# Replacements in a nanobody against a bacterial HMA domain-containing protein

An aspartate sits midway along a helical stretch of the target, a bacterial HMA domain-containing protein, with an arginine on one side and a glutamate on the other. The binder facing it is a 115-residue nanobody (VHH). All structures and binding effects described here are predicted by computation, and none has been measured.

Target sequence: MPRPPAFGGMRLQPGSRSKRPSPRSATRLRNRYMEKKIVKIPAIGGHYSLIEMRDELSLLEGVKDVKVDITTKQARFIWETPATWEKIKERISAIGYPPQE

Starting nanobody: EVQLVESGGGLVQAGESLRLSCAASGSISSSAFIGWYRQPPGKQREGVAAIARDGELLYAESVKGRFAISKANAKNTVYLQMNSLRPEDTAVYYCKVTQNGERYWGQGTQVTVSS

Numbering runs sequentially along each chain and follows no antibody scheme. The aspartate is target D55, between R54 and E56, and the nanobody approaches this helix with its three CDRs and part of its framework. Each round makes one or more replacements in the running best and is compared with it.

## Round 1: E56→W

Binder E56→W, in CDR2, is predicted to weaken binding. The glutamate forms salt bridges with target R54 and K67, whereas the tryptophan variant cannot be placed reliably on the target. A bulky neutral ring is probably a poor substitute for an acid beside two positive charges. The starting design remains the running best.

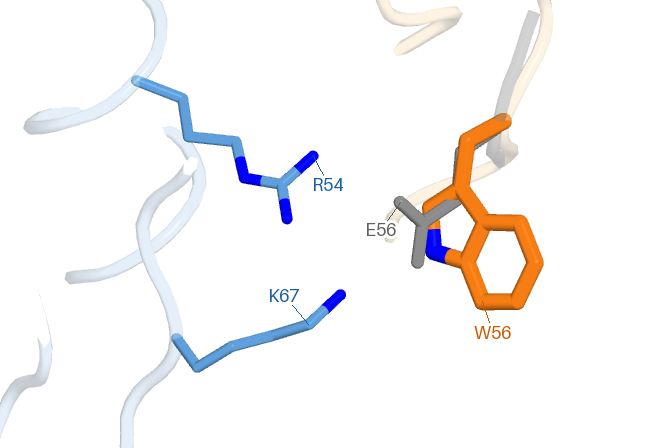
Binder E56→W overlaid on the earlier pose near target R54 and K67, with the old side chain gray, the new one orange and target residues blue. Dashes in these pictures mark polar contacts in a single prediction; a bond that most other predictions lack is treated as absent in the text.

## Round 2: F33→R

With F33→R in CDR1, the nanobody is less likely to bind, by the model. The phenylalanine lies against target R54, D55 and S58, and no dependable pose emerges once it is replaced. Arginine could in principle pair with D55, but it removes a flat packing surface and brings positive charge close to R54. The replacement is discarded.

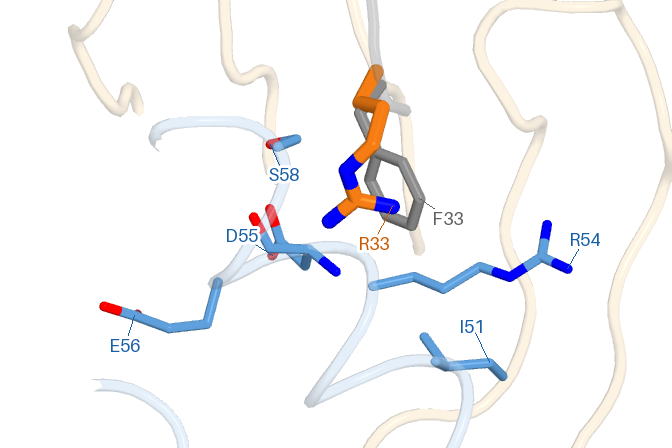
Binder F33→R overlaid on the earlier pose, with target I51, R54, D55, E56 and S58.

## Round 3: A52→D, D54→G and K96→V

The modelled interaction gets stronger with A52→D and D54→G in CDR2 and K96→V in CDR3. Binder A52 only grazes target R54, but the new aspartate forms a salt bridge with it. Binder position 54 has no stable contact before or after. K96 packs against target D55 and forms a salt bridge with it, while valine hardly reaches that residue.

Elsewhere, binder F33 gains packing against target I51 and binder Y37 against target E52, and binder R103 loses its packing against target L59. The new bridge to R54 is a plausible source of the gain, although no replacement is tested alone. All three enter the running best.

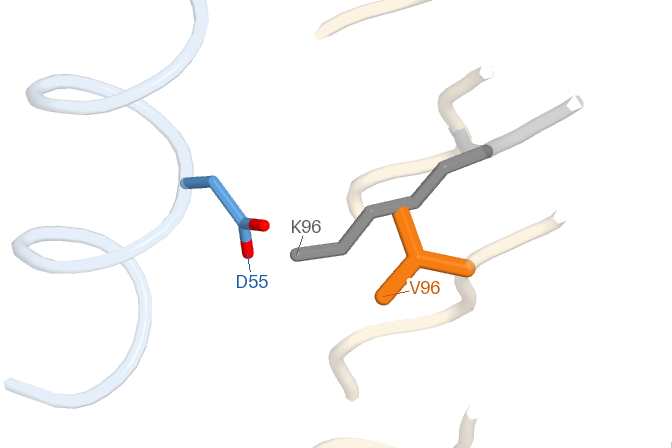
Binder K96→V beside target D55.

## Round 4: D52→S, L58→Y and R103→L

Combining D52→S and L58→Y in CDR2 with R103→L in CDR3 is predicted to be strongly deleterious. In the running best, binder D52 pairs with target R54, and binder L58 rests on target I51 and R54. Binder R103 forms salt bridges with target D55 and E56 and a hydrogen bond to the D55 backbone. The variant, whose pose is uncertain, removes two charged partners at once, so the loss cannot be assigned to one change. None is kept.

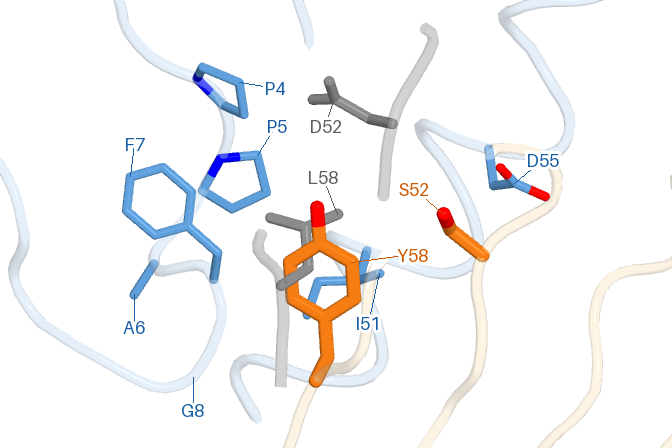
Binder L58→Y and D52→S, with target I51, D55 and the stretch from P4 to G8.

## Round 5: R103→F

On its own, R103→F is predicted to weaken binding greatly. Phenylalanine can supply neither the salt bridges to target D55 and E56 nor the backbone hydrogen bond, and the model no longer settles on a pose. This acidic patch appears to need a positive, hydrogen-bonding partner, and R103 stays.

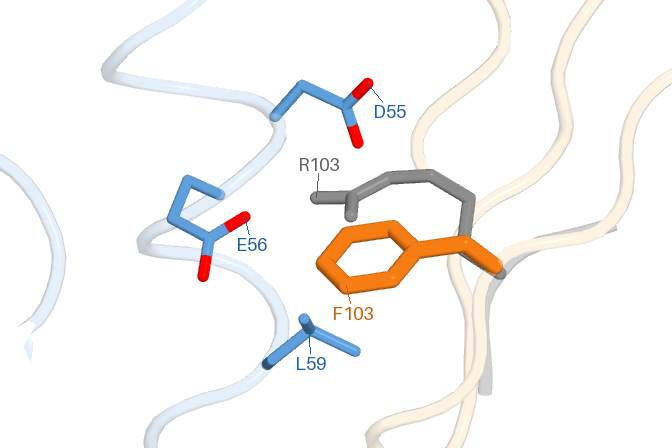
Binder R103→F overlaid on the earlier pose, with target D55, E56 and L59.

## Round 6: I34→V

The CDR1 replacement I34→V is predicted to be beneficial. Neither side chain makes a lasting contact with the target, so contacts do not explain the gain. Removing one methylene may subtly adjust the support for neighbouring binder F33, but that is conjecture. V34 joins the running best.

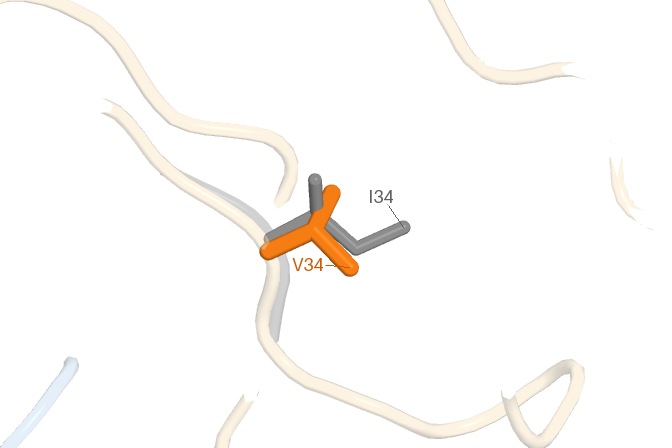
Binder I34→V, with no target residue close enough to be drawn.

## Round 7: T98→R

T98→R in CDR3 makes the nanobody far less likely to bind, by the model. The threonine donates a hydrogen bond to target D55 and packs against target L59, while the arginine variant has no reliable pose. Although its charge complements D55, arginine may be too long for a place where a short side chain already reaches the helix. T98 is retained.

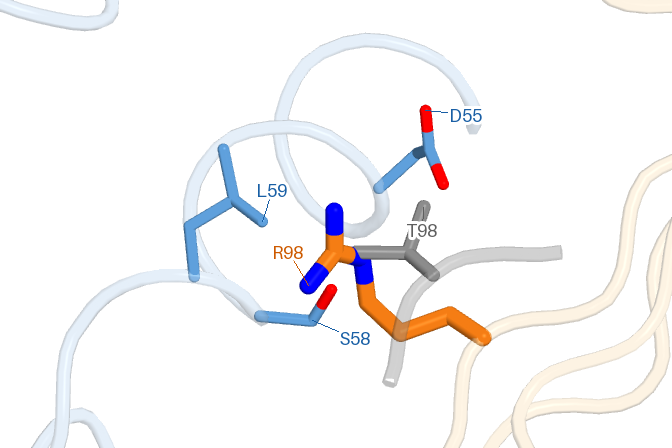
Binder T98→R with target D55, S58 and L59.

## Round 8: L58→D

The variant carrying L58→D in CDR2 is inferior by the score. Leucine packs against target I51 and R54. Aspartate still touches I51 and makes a salt bridge with R54, but binder framework residue E61 loses its hydrogen bond to target H47. With binder D52 and E56 already paired to R54, a third acid may add little while placing charge against a hydrophobic isoleucine. The leucine stays.

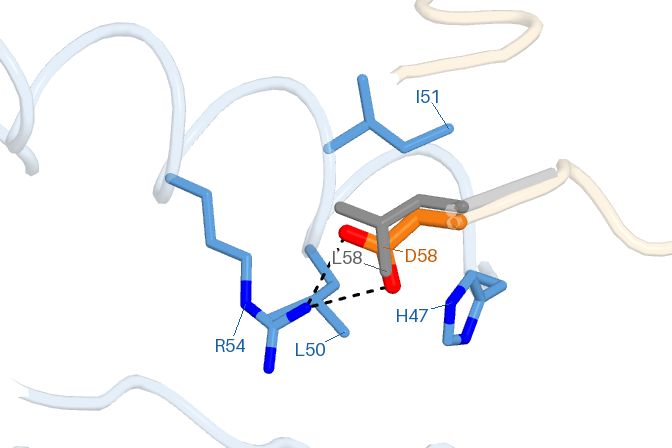
Binder L58→D with target H47, L50, I51 and R54.

## Round 9: A50→I, R53→E and Y59→F

Three CDR2 replacements, A50→I, R53→E and Y59→F, together make the modelled interaction much weaker. Beforehand, binder A50 brushes target I51, binder R53 lies against target S58, and binder Y59 lightly touches target H47 and I51. The variant cannot be positioned with confidence. Crowding at position 50 or charge reversal at position 53 could contribute, but the effects are not separated, and the set is dropped.

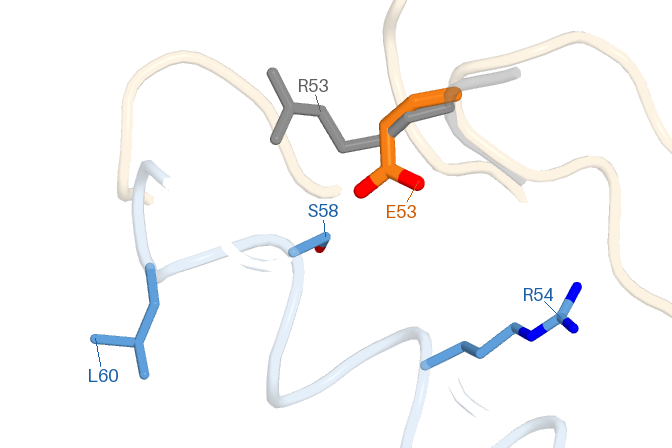
Binder R53→E overlaid on the earlier pose, with target R54, S58 and L60.

## Round 10: L58→F, Y59→R and T98→V

A large weakening of binding is predicted for L58→F and Y59→R in CDR2 with T98→V in CDR3. The replaced binder residues provide packing on target I51 and R54 (L58), light contact with H47 and I51 (Y59), and contacts with D55 and L59 (T98). Valine resembles threonine in shape but lacks the hydroxyl that bonds to D55. That is one possible cause among three changes, and the pose is too uncertain to distinguish them. The running best is unchanged.

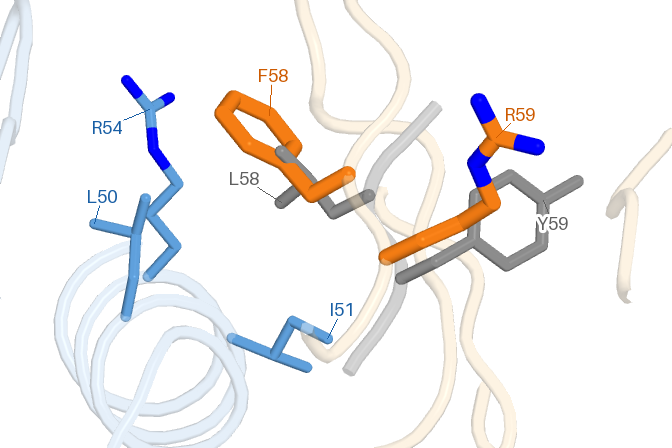
Binder L58→F and Y59→R with target L50, I51 and R54.

## Round 11: F33→W, A50→N and R103→Y

The combination of F33→W, A50→N and R103→Y, one in each CDR, is far inferior by the score. It enlarges the ring lying on target R54 and D55, puts a polar group near target I51, and removes the positive charge that pairs with target D55 and E56. No trustworthy pose results. Losing the arginine fits round 5, though the other replacements may also contribute, and all are rejected.

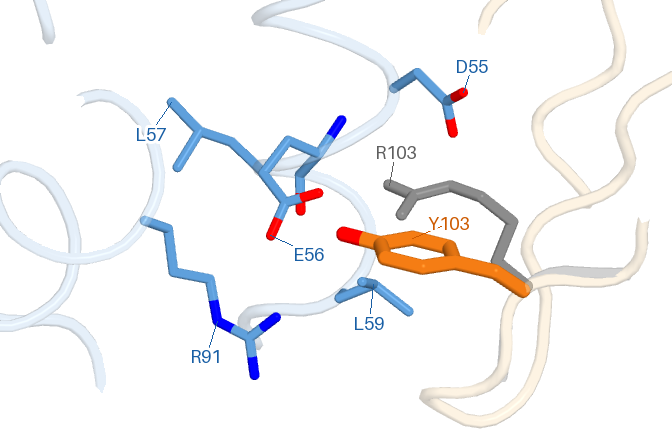
Binder R103→Y overlaid on the earlier pose, with target D55, E56, L57, L59 and R91.

## Round 12: A50→V, E56→W and R103→K

With A50→V, E56→W and R103→K, predicted binding weakens sharply. The model finds no dependable arrangement. Valine adds bulk near target I51, and tryptophan removes the salt bridge from binder E56 to target R54, as in round 1. Lysine keeps the charge facing target D55 and E56 but offers fewer hydrogen-bond donors than arginine. The round does not show whether lysine alone would serve, and nothing is carried forward.

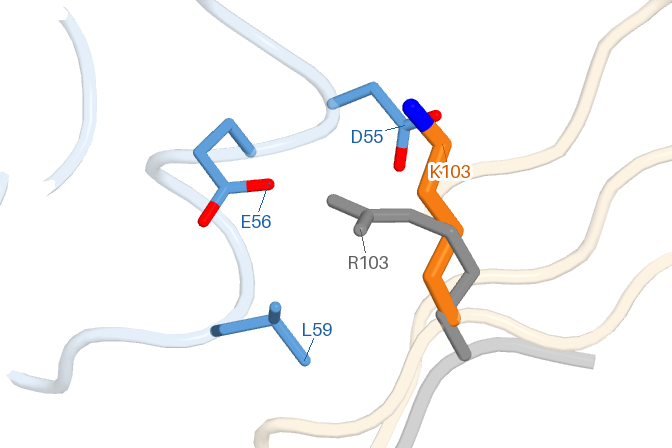
Binder R103→K overlaid on the earlier pose, with target D55, E56 and L59.

## Round 13: S31→D

S31→D in CDR1 makes the nanobody more likely to bind, by the model. Neither serine nor aspartate contacts the target consistently, so no direct interaction accounts for this. An effect on loop shape or overall charge is possible. D31 becomes part of the running best.

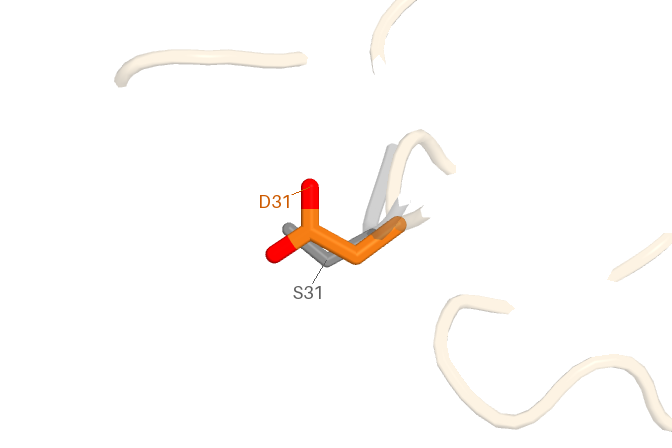
Binder S31→D, with no target residue near enough to be shown.

## Round 14: R53→S, T98→K and R103→N

Making R53→S, T98→K and R103→N together is predicted to be highly deleterious. The original side chains pack against target S58 (R53), engage D55 and L59 (T98), and bridge D55 and E56 (R103). The variant has no well-defined pose. A lysine at position 98 apparently does not make up for what is removed, which agrees with rounds 5 and 7 without isolating a cause. The set is discarded.

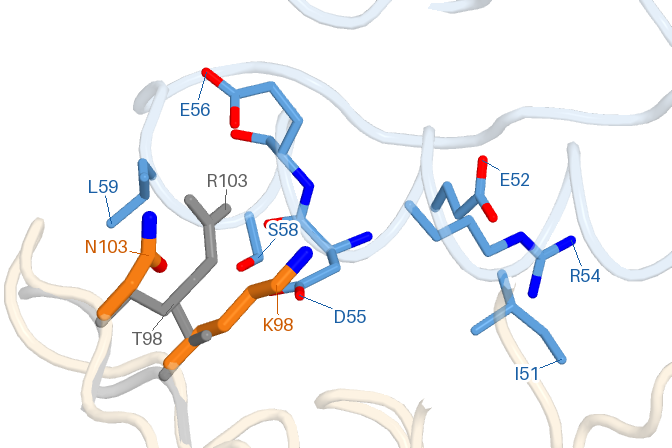
Binder R103→N and T98→K overlaid on the earlier pose, with target residues including D55, E56, S58 and L59.

## Round 15: A50→G

A50→G in CDR2 is predicted to be neutral. The alanine methyl group only just reaches target I51, and glycine makes no persistent contact, which suggests that this light touch contributes little. With no clear gain, the running best keeps A50.

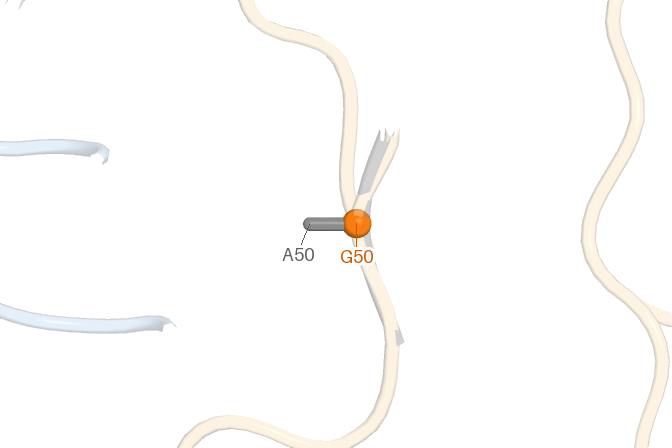
Binder A50→G, with the old binder overlaid on the new pose and no target residue close enough to be drawn.

## Round 16: R53→Y

The modelled interaction gets weaker with R53→Y in CDR2. Tyrosine packs against target S58 just as arginine does, and binder F33 gains packing against target I51, so the contacts leave the decline unexplained. The charge or flexibility of arginine may matter here, and R53 is kept.

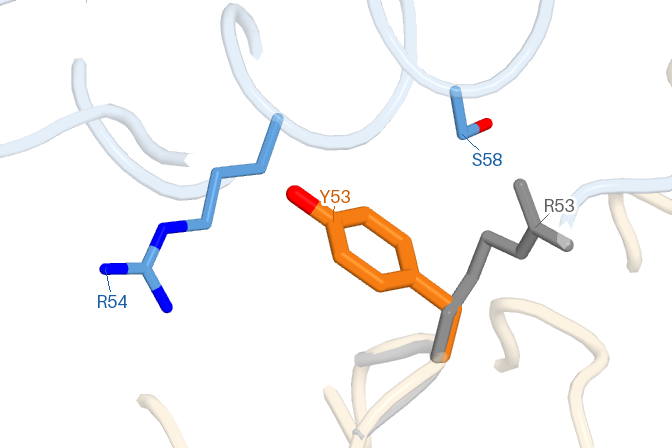
Binder R53→Y near target R54 and S58, with the old binder overlaid on the new pose.

## Round 17: F33→Y

F33→Y in CDR1 is predicted to weaken binding substantially. Tyrosine preserves the packing against target R54 and D55, extends it to S58, and forms a hydrogen bond to the backbone of target I51. These added contacts do not explain the loss. One possibility is that burying a hydroxyl against the helix costs more than its hydrogen bond returns. F33 stays.

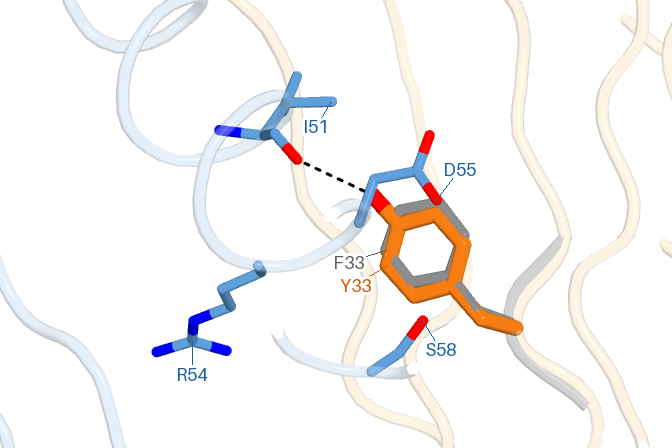
Binder F33→Y near target I51, R54, D55 and S58, with the old binder overlaid on the new pose.

## Round 18: Y59→F

Y59→F in CDR2 leaves the modelled interaction essentially unchanged. Both rings make only glancing contact with target H47 and I51, so the hydroxyl seems dispensable. By inference, the loss in round 9 more probably comes from A50→I, R53→E or both. The running best retains Y59.

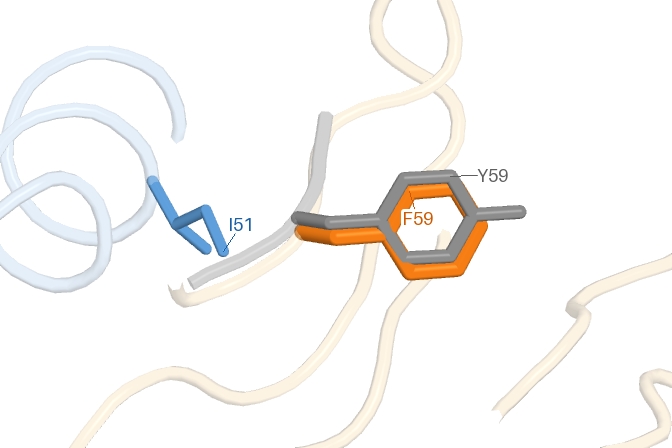
Binder Y59→F beside target I51.

## Round 19: R103→Y

With R103→Y alone, the nanobody is much less likely to bind, by the model. Arginine packs against target D55, bonds to its backbone and forms salt bridges with both D55 and E56, whereas the tyrosine variant cannot be placed reliably. As with phenylalanine in round 5, an uncharged ring seems ill suited to this acidic pair, even when it carries a hydroxyl. R103 remains.

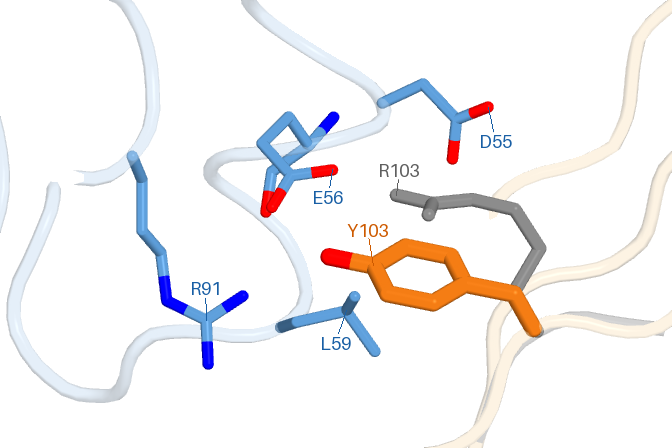
Binder R103→Y overlaid on the earlier pose, with target D55, E56, L59 and R91.

## The final design

The best design overall is that of round 13, which carries S31→D, I34→V, A52→D, D54→G and K96→V. It is far superior to the start by the score, and its interface is predicted with confidence.

Final nanobody: EVQLVESGGGLVQAGESLRLSCAASGSISSDAFVGWYRQPPGKQREGVAAIDRGGELLYAESVKGRFAISKANAKNTVYLQMNSLRPEDTAVYYCVVTQNGERYWGQGTQVTVSS

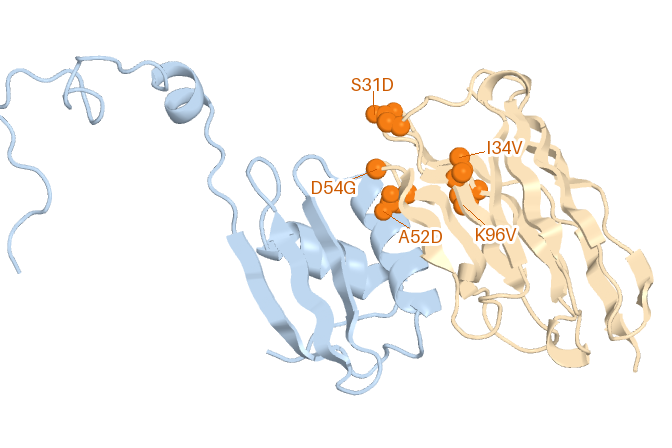
The whole final complex, with the target pale blue, the binder pale orange and side chains that differ from the start as orange spheres.

## What the predictions favor against this target

The predictions favor matching the neighbouring charges on the target helix. Target R54 pairs with acids at binder positions 52 and 56. Target D55 and E56 are best served, among the residues tried, by arginine at binder position 103. D55 also accepts hydrogen bonds from binder Y37 and the short T98, while its salt bridge with binder K96 appears dispensable in the company of the other round 3 replacements.

Around these charges, the model prefers phenylalanine at binder position 33 against target R54 and D55, leucine at 58 against target I51 and R54, and arginine at 53 against target S58. The framework completes the interface, with binder Y37 and the G47 backbone meeting target E52, binder A60 meeting Y48, and binder E61 meeting H47, although none of these binder positions is varied. Away from the contact surface, binder D31 and V34 are favored for reasons that remain unclear.

The replacements to avoid, by these predictions, are aromatic rings at binder position 103, tryptophan at 56, arginine at 98, arginine or tyrosine at 33, tyrosine at 53 and aspartate at 58. An additional salt bridge or hydrogen bond does not by itself improve predicted binding at this site.